Minibinder design against a Bacteroidota AraC family regulator

The target is an AraC family transcriptional regulator from a Bacteroidota bacterium, possibly a single domain of it.

Target sequence: MNYSMNEYKTIYLQDMLCNCCKRLLQMLLKEDNIEYIKVDMGTIVFSLDVDNETINTFLKKNKFKQIEDKNKIIVEQIKIAVIELVHYANNNNSIIRNSDYLMEKIGKSYQQLSNIFSEHEDQTLEKFIIAHKIEKSKRLLIQNELTLSEIAFQMGYSSVQYLSNQFKKTTGQTVSEFKKMENPNIKALDEI

Starting binder: QSIEDLNEEEVIERLERIMKRIGYNIKSDISGMSLSQLKKILKVLSKGKHSKSEVKFFFRLARR

Modelled complex:
């Protein structure tokens, strides 16, 4: 904190799951001449000088949904952290454990995060992470720039066999069957 | 050439060119959008590399 914990307003947003979304938000704030300290995925930080009516009018105008419930904020931050780690991180994903990243970013134990996630979502945190890794693997397979061994390593799988089994379990298709498809089904980031 | 100087046809052509690189068809996503909306989308998508998963989500957000 530069001065005190009460010198800033942090607004948490639902469905801000991509870098393109962050750029659109920044552009919309600029068009309305609204000053902000920081925009990140899922958050806007304002000076206390920006009044709540200005913020609420902006959010309503642009159909952004603010999250105020503490546990729902944590769930959204978990989703953002998984997306950052799996979809936006460089080749270092295999080195950083998912649990360590989540705990460091959110400041809660993995058990606490897992419990909160399971209470608010229809799946476990572990299944959610696997679903994202497999969806990213689909993207990498389509790009055809990495071997299956390299994809397994990037996604943190111990072997090609383990990735292949997980891929079939999650998608219902083998890697070979998926690669032969003309129009593979690609999920949006919020549908994974 | 500035995005602000482009007409609707030029904006759509550039968007299609960008999305072709990732094999994404934007036709249904941009249907009914104003020129102002299309210019904003072009500005956002002109930067960086994109995946189909990201773009599918982005257009669902942008259409809300």
């Amino acid at each position: 904190m530069n001065y005190s914990m009460n010198e800033y307003k942090t607004i948490y947003l639902q469905d801000m799951l991509c870098n393109c979304c962050k750029r659109l938000l920044q552009m919309l704030l600029k068009e309305d001449n609204i000053e902000y300290i920081k925009v990140d995925m899922g958050t806007i930080v304002f000076s206390l000088d920006v009044d709540n009516e200005t913020i609420n009018t902006f959010l309503k105008k642009n159909k952004f949904k603010q999250i105020e419930d503490k546990n729902k904020i944590i769930v959204e931050q978990i989703k953002i952290a998984v997306i950052e780690l799996v979809h936006y991180a460089n080749n270092n994903n295999s080195i950083i454990r998912n649990s360590d990243y989540l705990m460091e970013k959110i400041g809660k134990s993995y058990q606490q995060l897992s419990n909160i996630f399971s209470e608010h979502e229809d799946q476990t945190l572990e299944k959610f992470i696997i679903a994202h890794k497999i969806e990213k693997s689909k993207r990498l397979l389509i790009q055809n720039e990495l071997t299956l061994s390299e994809i397994a390593f990037q996604m943190g799988y111990s072997s090609v066999q383990y990735l292949s089994n997980q891929f079939k379990k999650t998608t219902g298709q083998t890697v070979s069957e998926f690669k032969k498809m003309e129009n593979p089904n690609i999920k949006a980031l919020d549908e994974i | 050439q500035s995005i602000e100087d482009l007409n609707e046809e030029e904006v759509i052509e550039r968007l299609e060119r960008i999305m072709k690189r990732i094999g994404y068809n934007i036709k249904s996503d941009i249907s009914g959008m104003s020129l102002s909306q299309l210019k904003k989308i072009l500005k956002v998508l002109s930067k960086g590399k994109h995946s189909k998963s990201e773009v599918k989500f982005f257009f669902r957000l942008a259409r809300r």

All structures and binding effects described here were computed, and none was measured.

Round 1. K56W+R60F changed two basic residues in the starting binder's fourth helix. Lys56 had hydrogen-bonded to the backbone of target Ile186 and rested against Ala188, while Arg60 formed salt bridges with target Asp190 and Glu191. The variant ranked far lower, so the starting design remained the reference, the best so far. No reliable binding mode emerged. Aromatic rings probably suited this acidic stretch poorly, though either change could have been responsible.

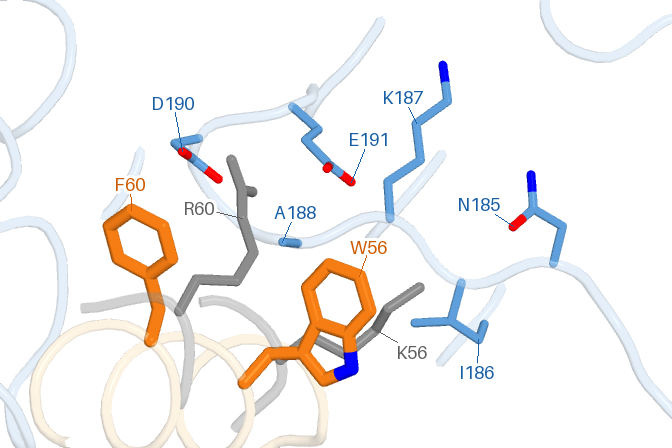
K56W+R60F laid onto the earlier pose near target Ile186, Ala188, Asp190 and Glu191, with old side chains gray, new ones orange and target residues blue. These views use one predicted model apiece and draw its polar contacts as dashes; only those that persist from model to model count as bonds in the text.

Round 2. S51T+K52I altered the start of that helix, where binder Ser51 lay against target Arg139 and Lys52 against target Ile186. The pair was predicted to bind more tightly and became the reference. Thr51 and Ile52 kept the same partners. Isoleucine plausibly made a better hydrophobic neighbor for Ile186 than lysine had, but neither change was tested alone.

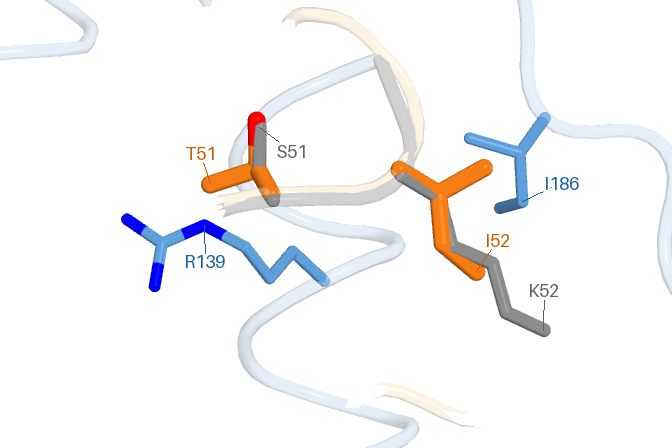
S51T+K52I beside target Arg139 and Ile186.

Round 3. K47R replaced a binder loop lysine whose backbone hydrogen-bonded to target Arg23. The change was predicted to be neutral and was not kept. Arg47 made the same bond, as one might expect of an interaction that used the main chain.

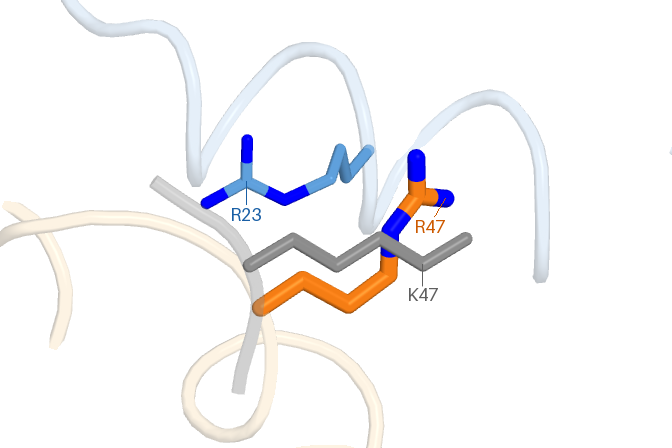
K47R next to target Arg23.

Round 4. R64Y changed the binder's terminal arginine, which had leaned on target Lys63 and hydrogen-bonded to its backbone. Predicted binding was much weaker, and the reference stood. Tyr64 only grazed Lys63, and the hydrogen bond was gone. Arginine's long, flexible side chain probably reached that backbone in a way a rigid ring could not.

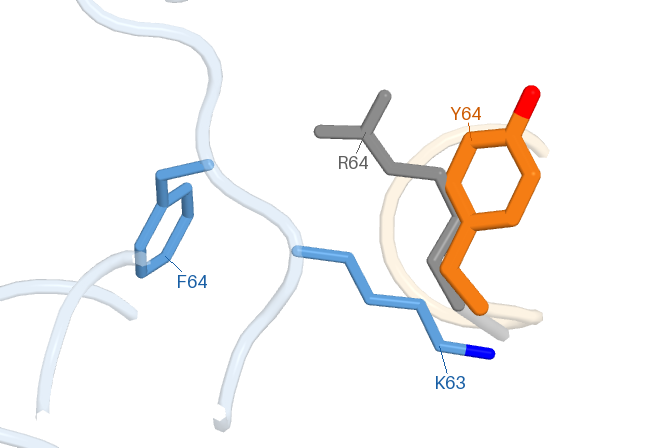
R64Y near target Lys63 and Phe64.

Round 5. F58L+L61V shrank two hydrophobic residues in helix 4. Binder Phe58 had covered target Cys18, Cys20, Cys21 and Leu24, and Leu61 had touched target Met16 and Cys21. This variant ranked far below the reference and was dropped. Leu58 reached only Cys20 and Leu24, Val61 only Cys21, and binder Glu54 lost touch with Cys18. Together, the smaller side chains probably left the cysteine-rich patch underfilled.

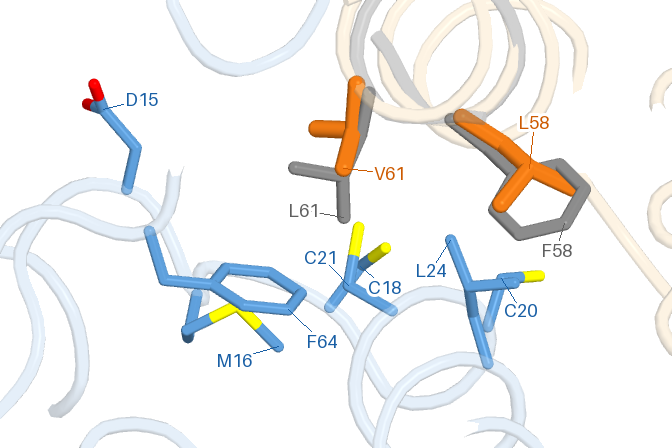
F58L+L61V against target Met16, Cys18, Cys20, Cys21 and Leu24.

Round 6. E54F put an aromatic ring in place of a binder glutamate that had nestled among target Cys18, Cys20, Tyr88 and Leu189 and hydrogen-bonded to Tyr88. It was expected to hurt badly and was discarded. The variant could not be placed on the target with confidence. Despite its largely nonpolar surroundings, the site seemed to need a hydrogen-bond acceptor, and the ring may also have been too bulky.

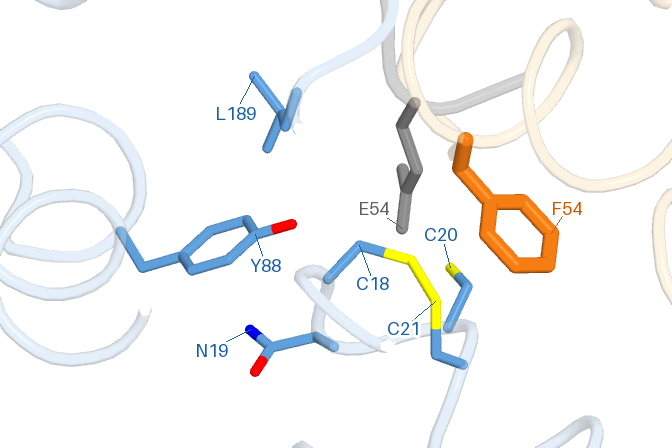
E54F among target Cys18, Cys20, Tyr88 and Leu189.

Round 7. S53R+F57W enlarged two residues a helical turn apart. Binder Ser53 had sat against target Ala188 and Leu189, hydrogen-bonding to the backbones of Lys187 and Leu189. Phe57 had contacted target Asp15, Leu17, Cys18, Cys21 and Asp190. The ranking fell sharply, and neither change was kept. With no dependable pose to inspect, crowding was only a guess, though a natural one where the two main chains came close enough to bond.

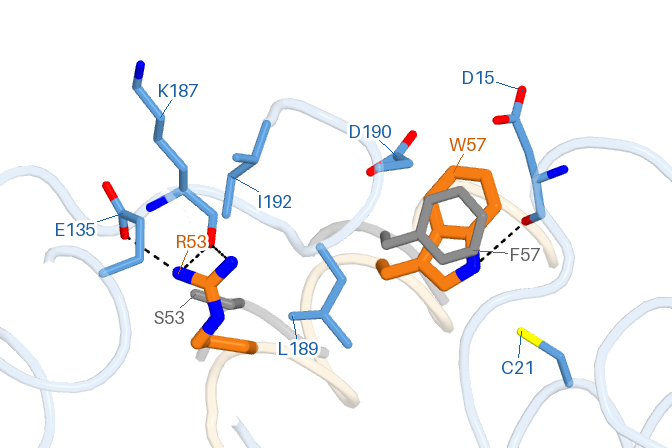
S53R+F57W near target Asp15, Cys21, Lys187, Leu189 and Asp190.

Round 8. F58W+A62V changed binder Phe58, on the target's cysteine patch and Leu24, along with Ala62, which had just brushed Leu24. The pair was predicted to be strongly deleterious and was set aside. Trp58 retained Cys20 and Leu24 but lost Cys18 and Cys21, and Val62 found no lasting partner. Binder Glu54 and Leu61 also slipped off target Cys20 and Cys21, respectively. Leucine and tryptophan at 58 had now lost the same contacts, suggesting a site shaped for phenylalanine, although both came with a second change.

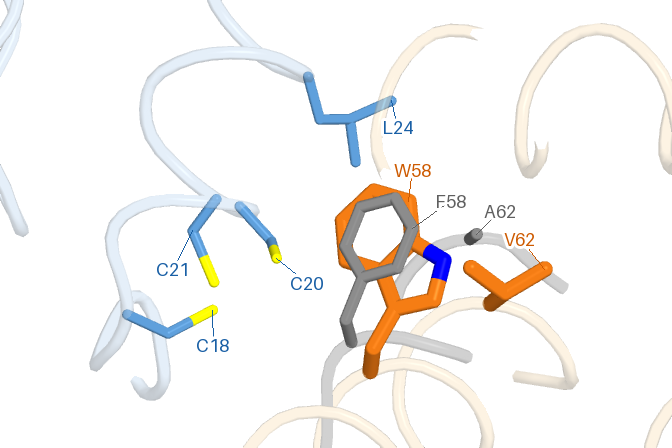
F58W+A62V beside target Cys18, Cys20, Cys21 and Leu24.

Round 9. F57H swapped the binder ring lying among target Asp15, Leu17, Cys18, Cys21 and Asp190. The variant ranked higher and became the new reference. His57 gave up Cys21, picked up Leu189, and hydrogen-bonded to Asp190 and the backbones of Asp15 and Leu17. Histidine probably suited the site because it kept a flat ring while satisfying polar groups that phenylalanine could only cover.

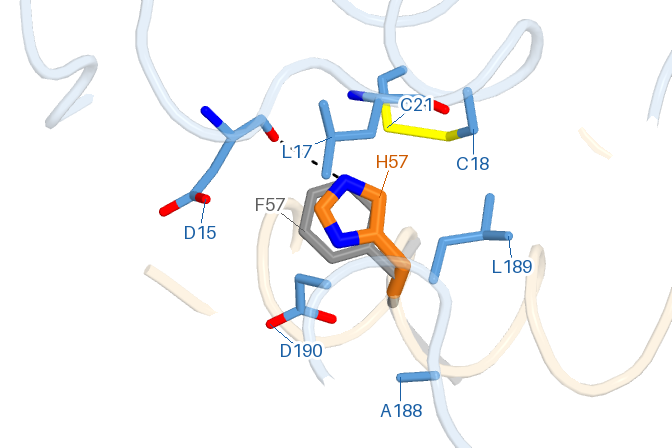
F57H among target Asp15, Leu17, Cys18, Leu189 and Asp190.

Round 10. K47E reversed the charge of binder Lys47, which touched target Arg23 and bonded to it through the backbone. The ranking was essentially unchanged, so lysine stayed. Glu47 preserved both interactions but formed no salt bridge with Arg23. Charge at this position apparently mattered little.

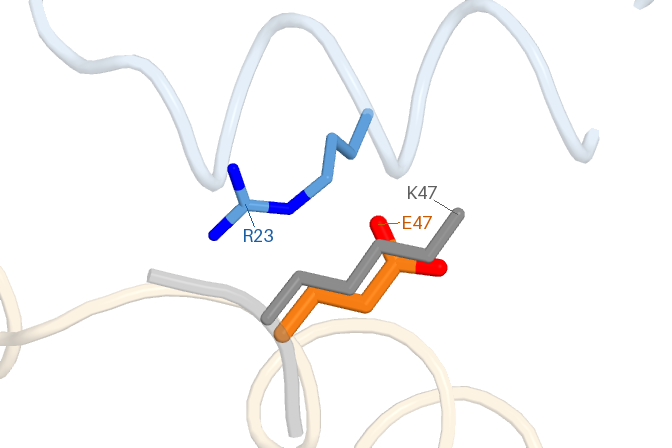
K47E next to target Arg23.

Round 11. K47F+R60L replaced binder Lys47, beside target Arg23, and Arg60, the salt-bridge partner of target Asp190 and Glu191. The variant was predicted to bind more weakly and was not adopted. Phe47 still touched Arg23, though without the backbone bond, and Leu60 hardly reached Asp190. Since position 47 had tolerated other changes, the missing salt bridges were the likelier cause, but the pairing left that unproven.

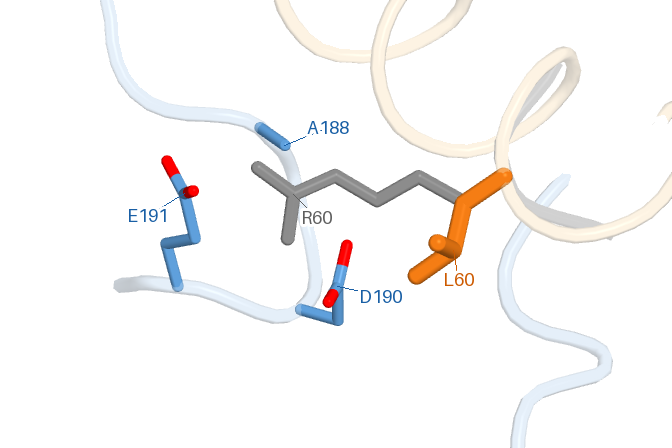
R60L near target Ala188, Asp190 and Glu191.

Round 12. N25D changed a binder loop residue that had no persistent contact with the target. It ranked level with the reference and was not carried forward. Asp25 also stayed clear of the interface, which probably explained why the added charge made little difference.

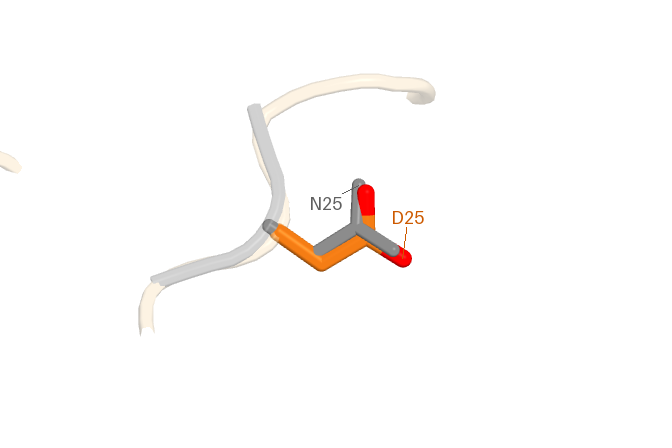
N25D, with no target residue close enough to be drawn.

Round 13. L45A+S53I altered binder Leu45, in marginal contact with target Cys20, and Ser53, which bonded to the backbones of target Lys187 and Leu189. A large loss in binding was predicted, and the reference held. Ala45 made no stable contact. Ile53 still touched Ala188 and Leu189 and added target His87 and Glu135, but both hydrogen bonds vanished. As in round 7, a larger residue at 53 may have prevented the close main-chain approach, while trimming Leu45 could have loosened the binder's own packing.

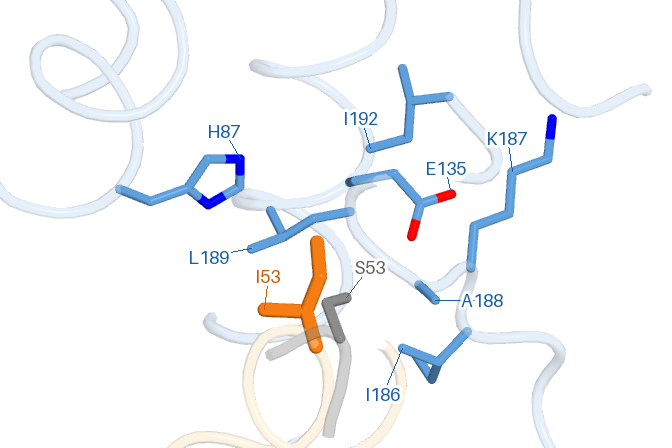
S53I among target His87, Glu135, Lys187, Ala188 and Leu189.

Round 14. K40L removed a lysine in the binder's third helix that formed a salt bridge with target Glu31. The predicted effect was neutral, and Lys40 was retained. Leu40 settled against target Leu24, Met27 and Leu28 instead. Hydrophobic contact seemed to make up for the lost charge pair without surpassing it.

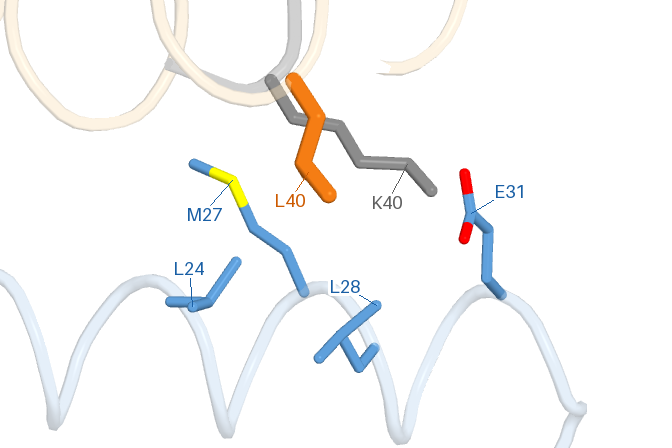
K40L beside target Leu24, Met27, Leu28 and Glu31.

Round 15. R60E+A62E introduced acids at binder Arg60, paired with target Asp190 and Glu191, and at Ala62, which had no regular partner in this reference. The variant ranked much lower and was abandoned. Glu60 disengaged from the target, Glu62 merely skimmed Leu24, and binder Lys40 lost its bridge to target Glu31. Repulsion between Glu60 and the acidic pair was a likely contributor, and a charge near Leu24 may have added to the cost.

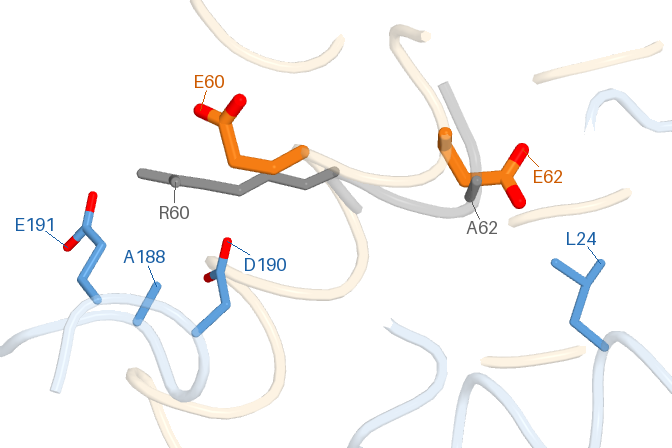
R60E+A62E near target Leu24, Asp190 and Glu191.

Round 16. V44Y enlarged a valine in binder helix 3 that had fitted against target Cys20, Arg23 and Leu24, with a backbone hydrogen bond to Arg23. The change was expected to hurt considerably, so valine stayed. Tyr44 lost Leu24 and the hydrogen bond, and binder Glu54 came away from target Cys18 and Cys20. The ring was probably too large for the site and disturbed the neighboring contacts.

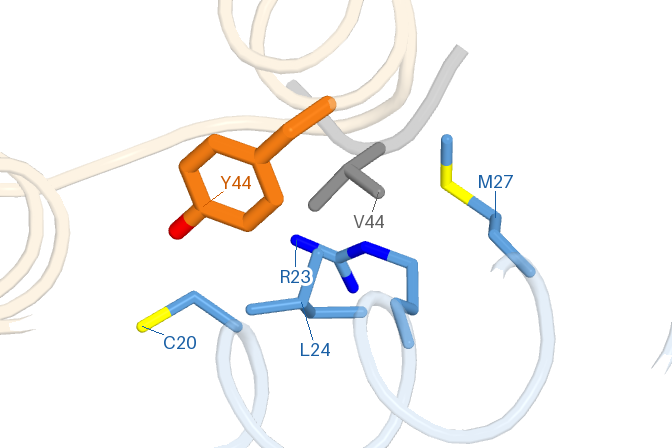
V44Y against target Cys20, Arg23, Leu24 and Met27.

Round 17. L45V+H50Y changed two binder residues at the edge of the interface. Leu45 had lightly touched target Cys20, and loop residue His50 had done the same with Cys20 and Arg23. The pair ranked lower and was left behind. Tyr50 gained packing against target Asn19 and Cys20 and a hydrogen bond to Arg23, while Val45 had no sustained contact and binder Glu54 lost Cys20. These contacts did not clearly explain the result, though both variants that shortened Leu45 had fared worse.

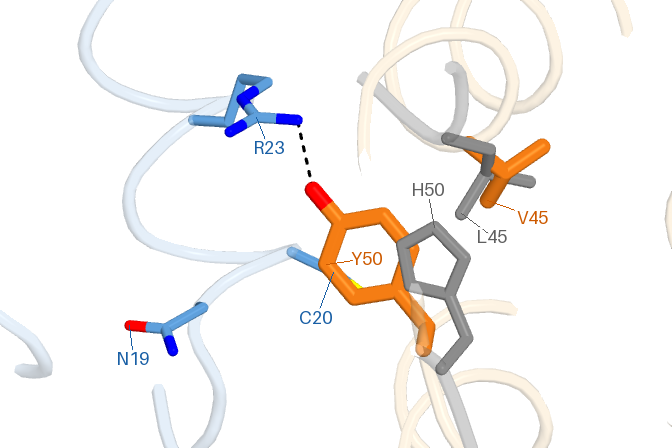
L45V+H50Y near target Asn19, Cys20 and Arg23.

Round 18. V44I+L61V lengthened binder Val44, on target Cys20, Arg23 and Leu24, and shortened Leu61, on target Met16, Cys21 and Phe64. Tighter binding was predicted, and this became the reference. Ile44 kept valine's packing partners and extended to Met27, although the backbone bonds from binder positions 44 and 47 to Arg23 were lost. Val61 held Met16 and Cys21 but released Phe64. One extra methylene at 44 plausibly filled space that tyrosine had overfilled, but neither change was isolated. Val61's presence here also pointed to F58L as the likelier problem in round 5.

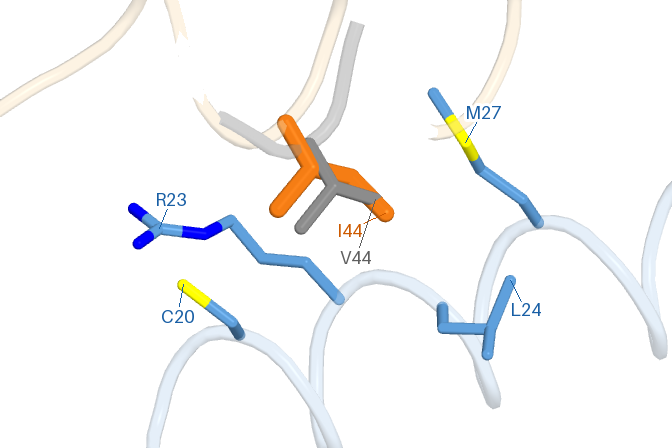
V44I against target Cys20, Arg23, Leu24 and Met27.

The best design overall came from round 18 and carried V44I+S51T+K52I+F57H+L61V. It ranked far higher than the start, with a confidently modelled interface.

Final binder: QSIEDLNEEEVIERLERIMKRIGYNIKSDISGMSLSQLKKILKILSKGKHTISEVKHFFRVARR

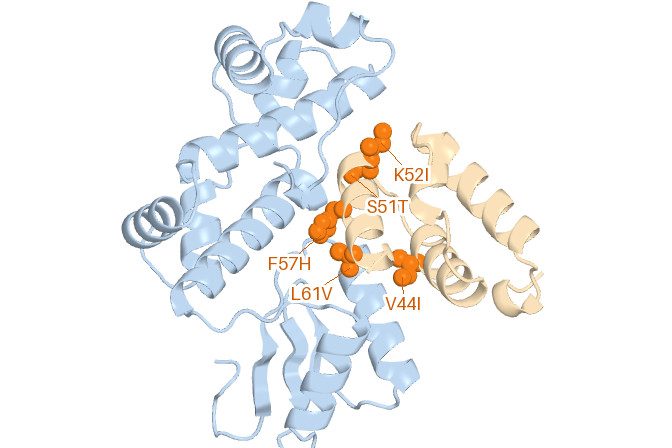
The whole final complex, with the target pale blue, the binder pale orange and side chains that differ from the start shown as orange spheres.

The predictions favored a binder whose fourth helix matched both the target's cysteine-rich patch and its C-terminal stretch. On the binder, that meant a small polar Ser53 close to the target backbone, Glu54 accepting a hydrogen bond from target Tyr88, and Phe58 covering the cysteines and Leu24. His57, the only improvement traced to a single change, supplied a compact, hydrogen-bonding ring. Basic residues were favored nearby, with Arg60 facing target Asp190 and Glu191, Lys56 reaching the backbone of target Ile186, and Arg64 meeting target Lys63.

Modest aliphatic side chains completed the favored interface: binder Ile44 against target Leu24 and Met27, Ile52 against Ile186, and Val61 against Met16 and Cys21. Binder position 40 accepted lysine or leucine, and position 47 either charge. The predictions argued against aromatic rings at 44 and 54 and tyrosine at 64. On the weaker evidence of paired changes, they also disfavored enlarging Ser53, resizing Phe58, shortening Leu45 and removing the positive charge at 60.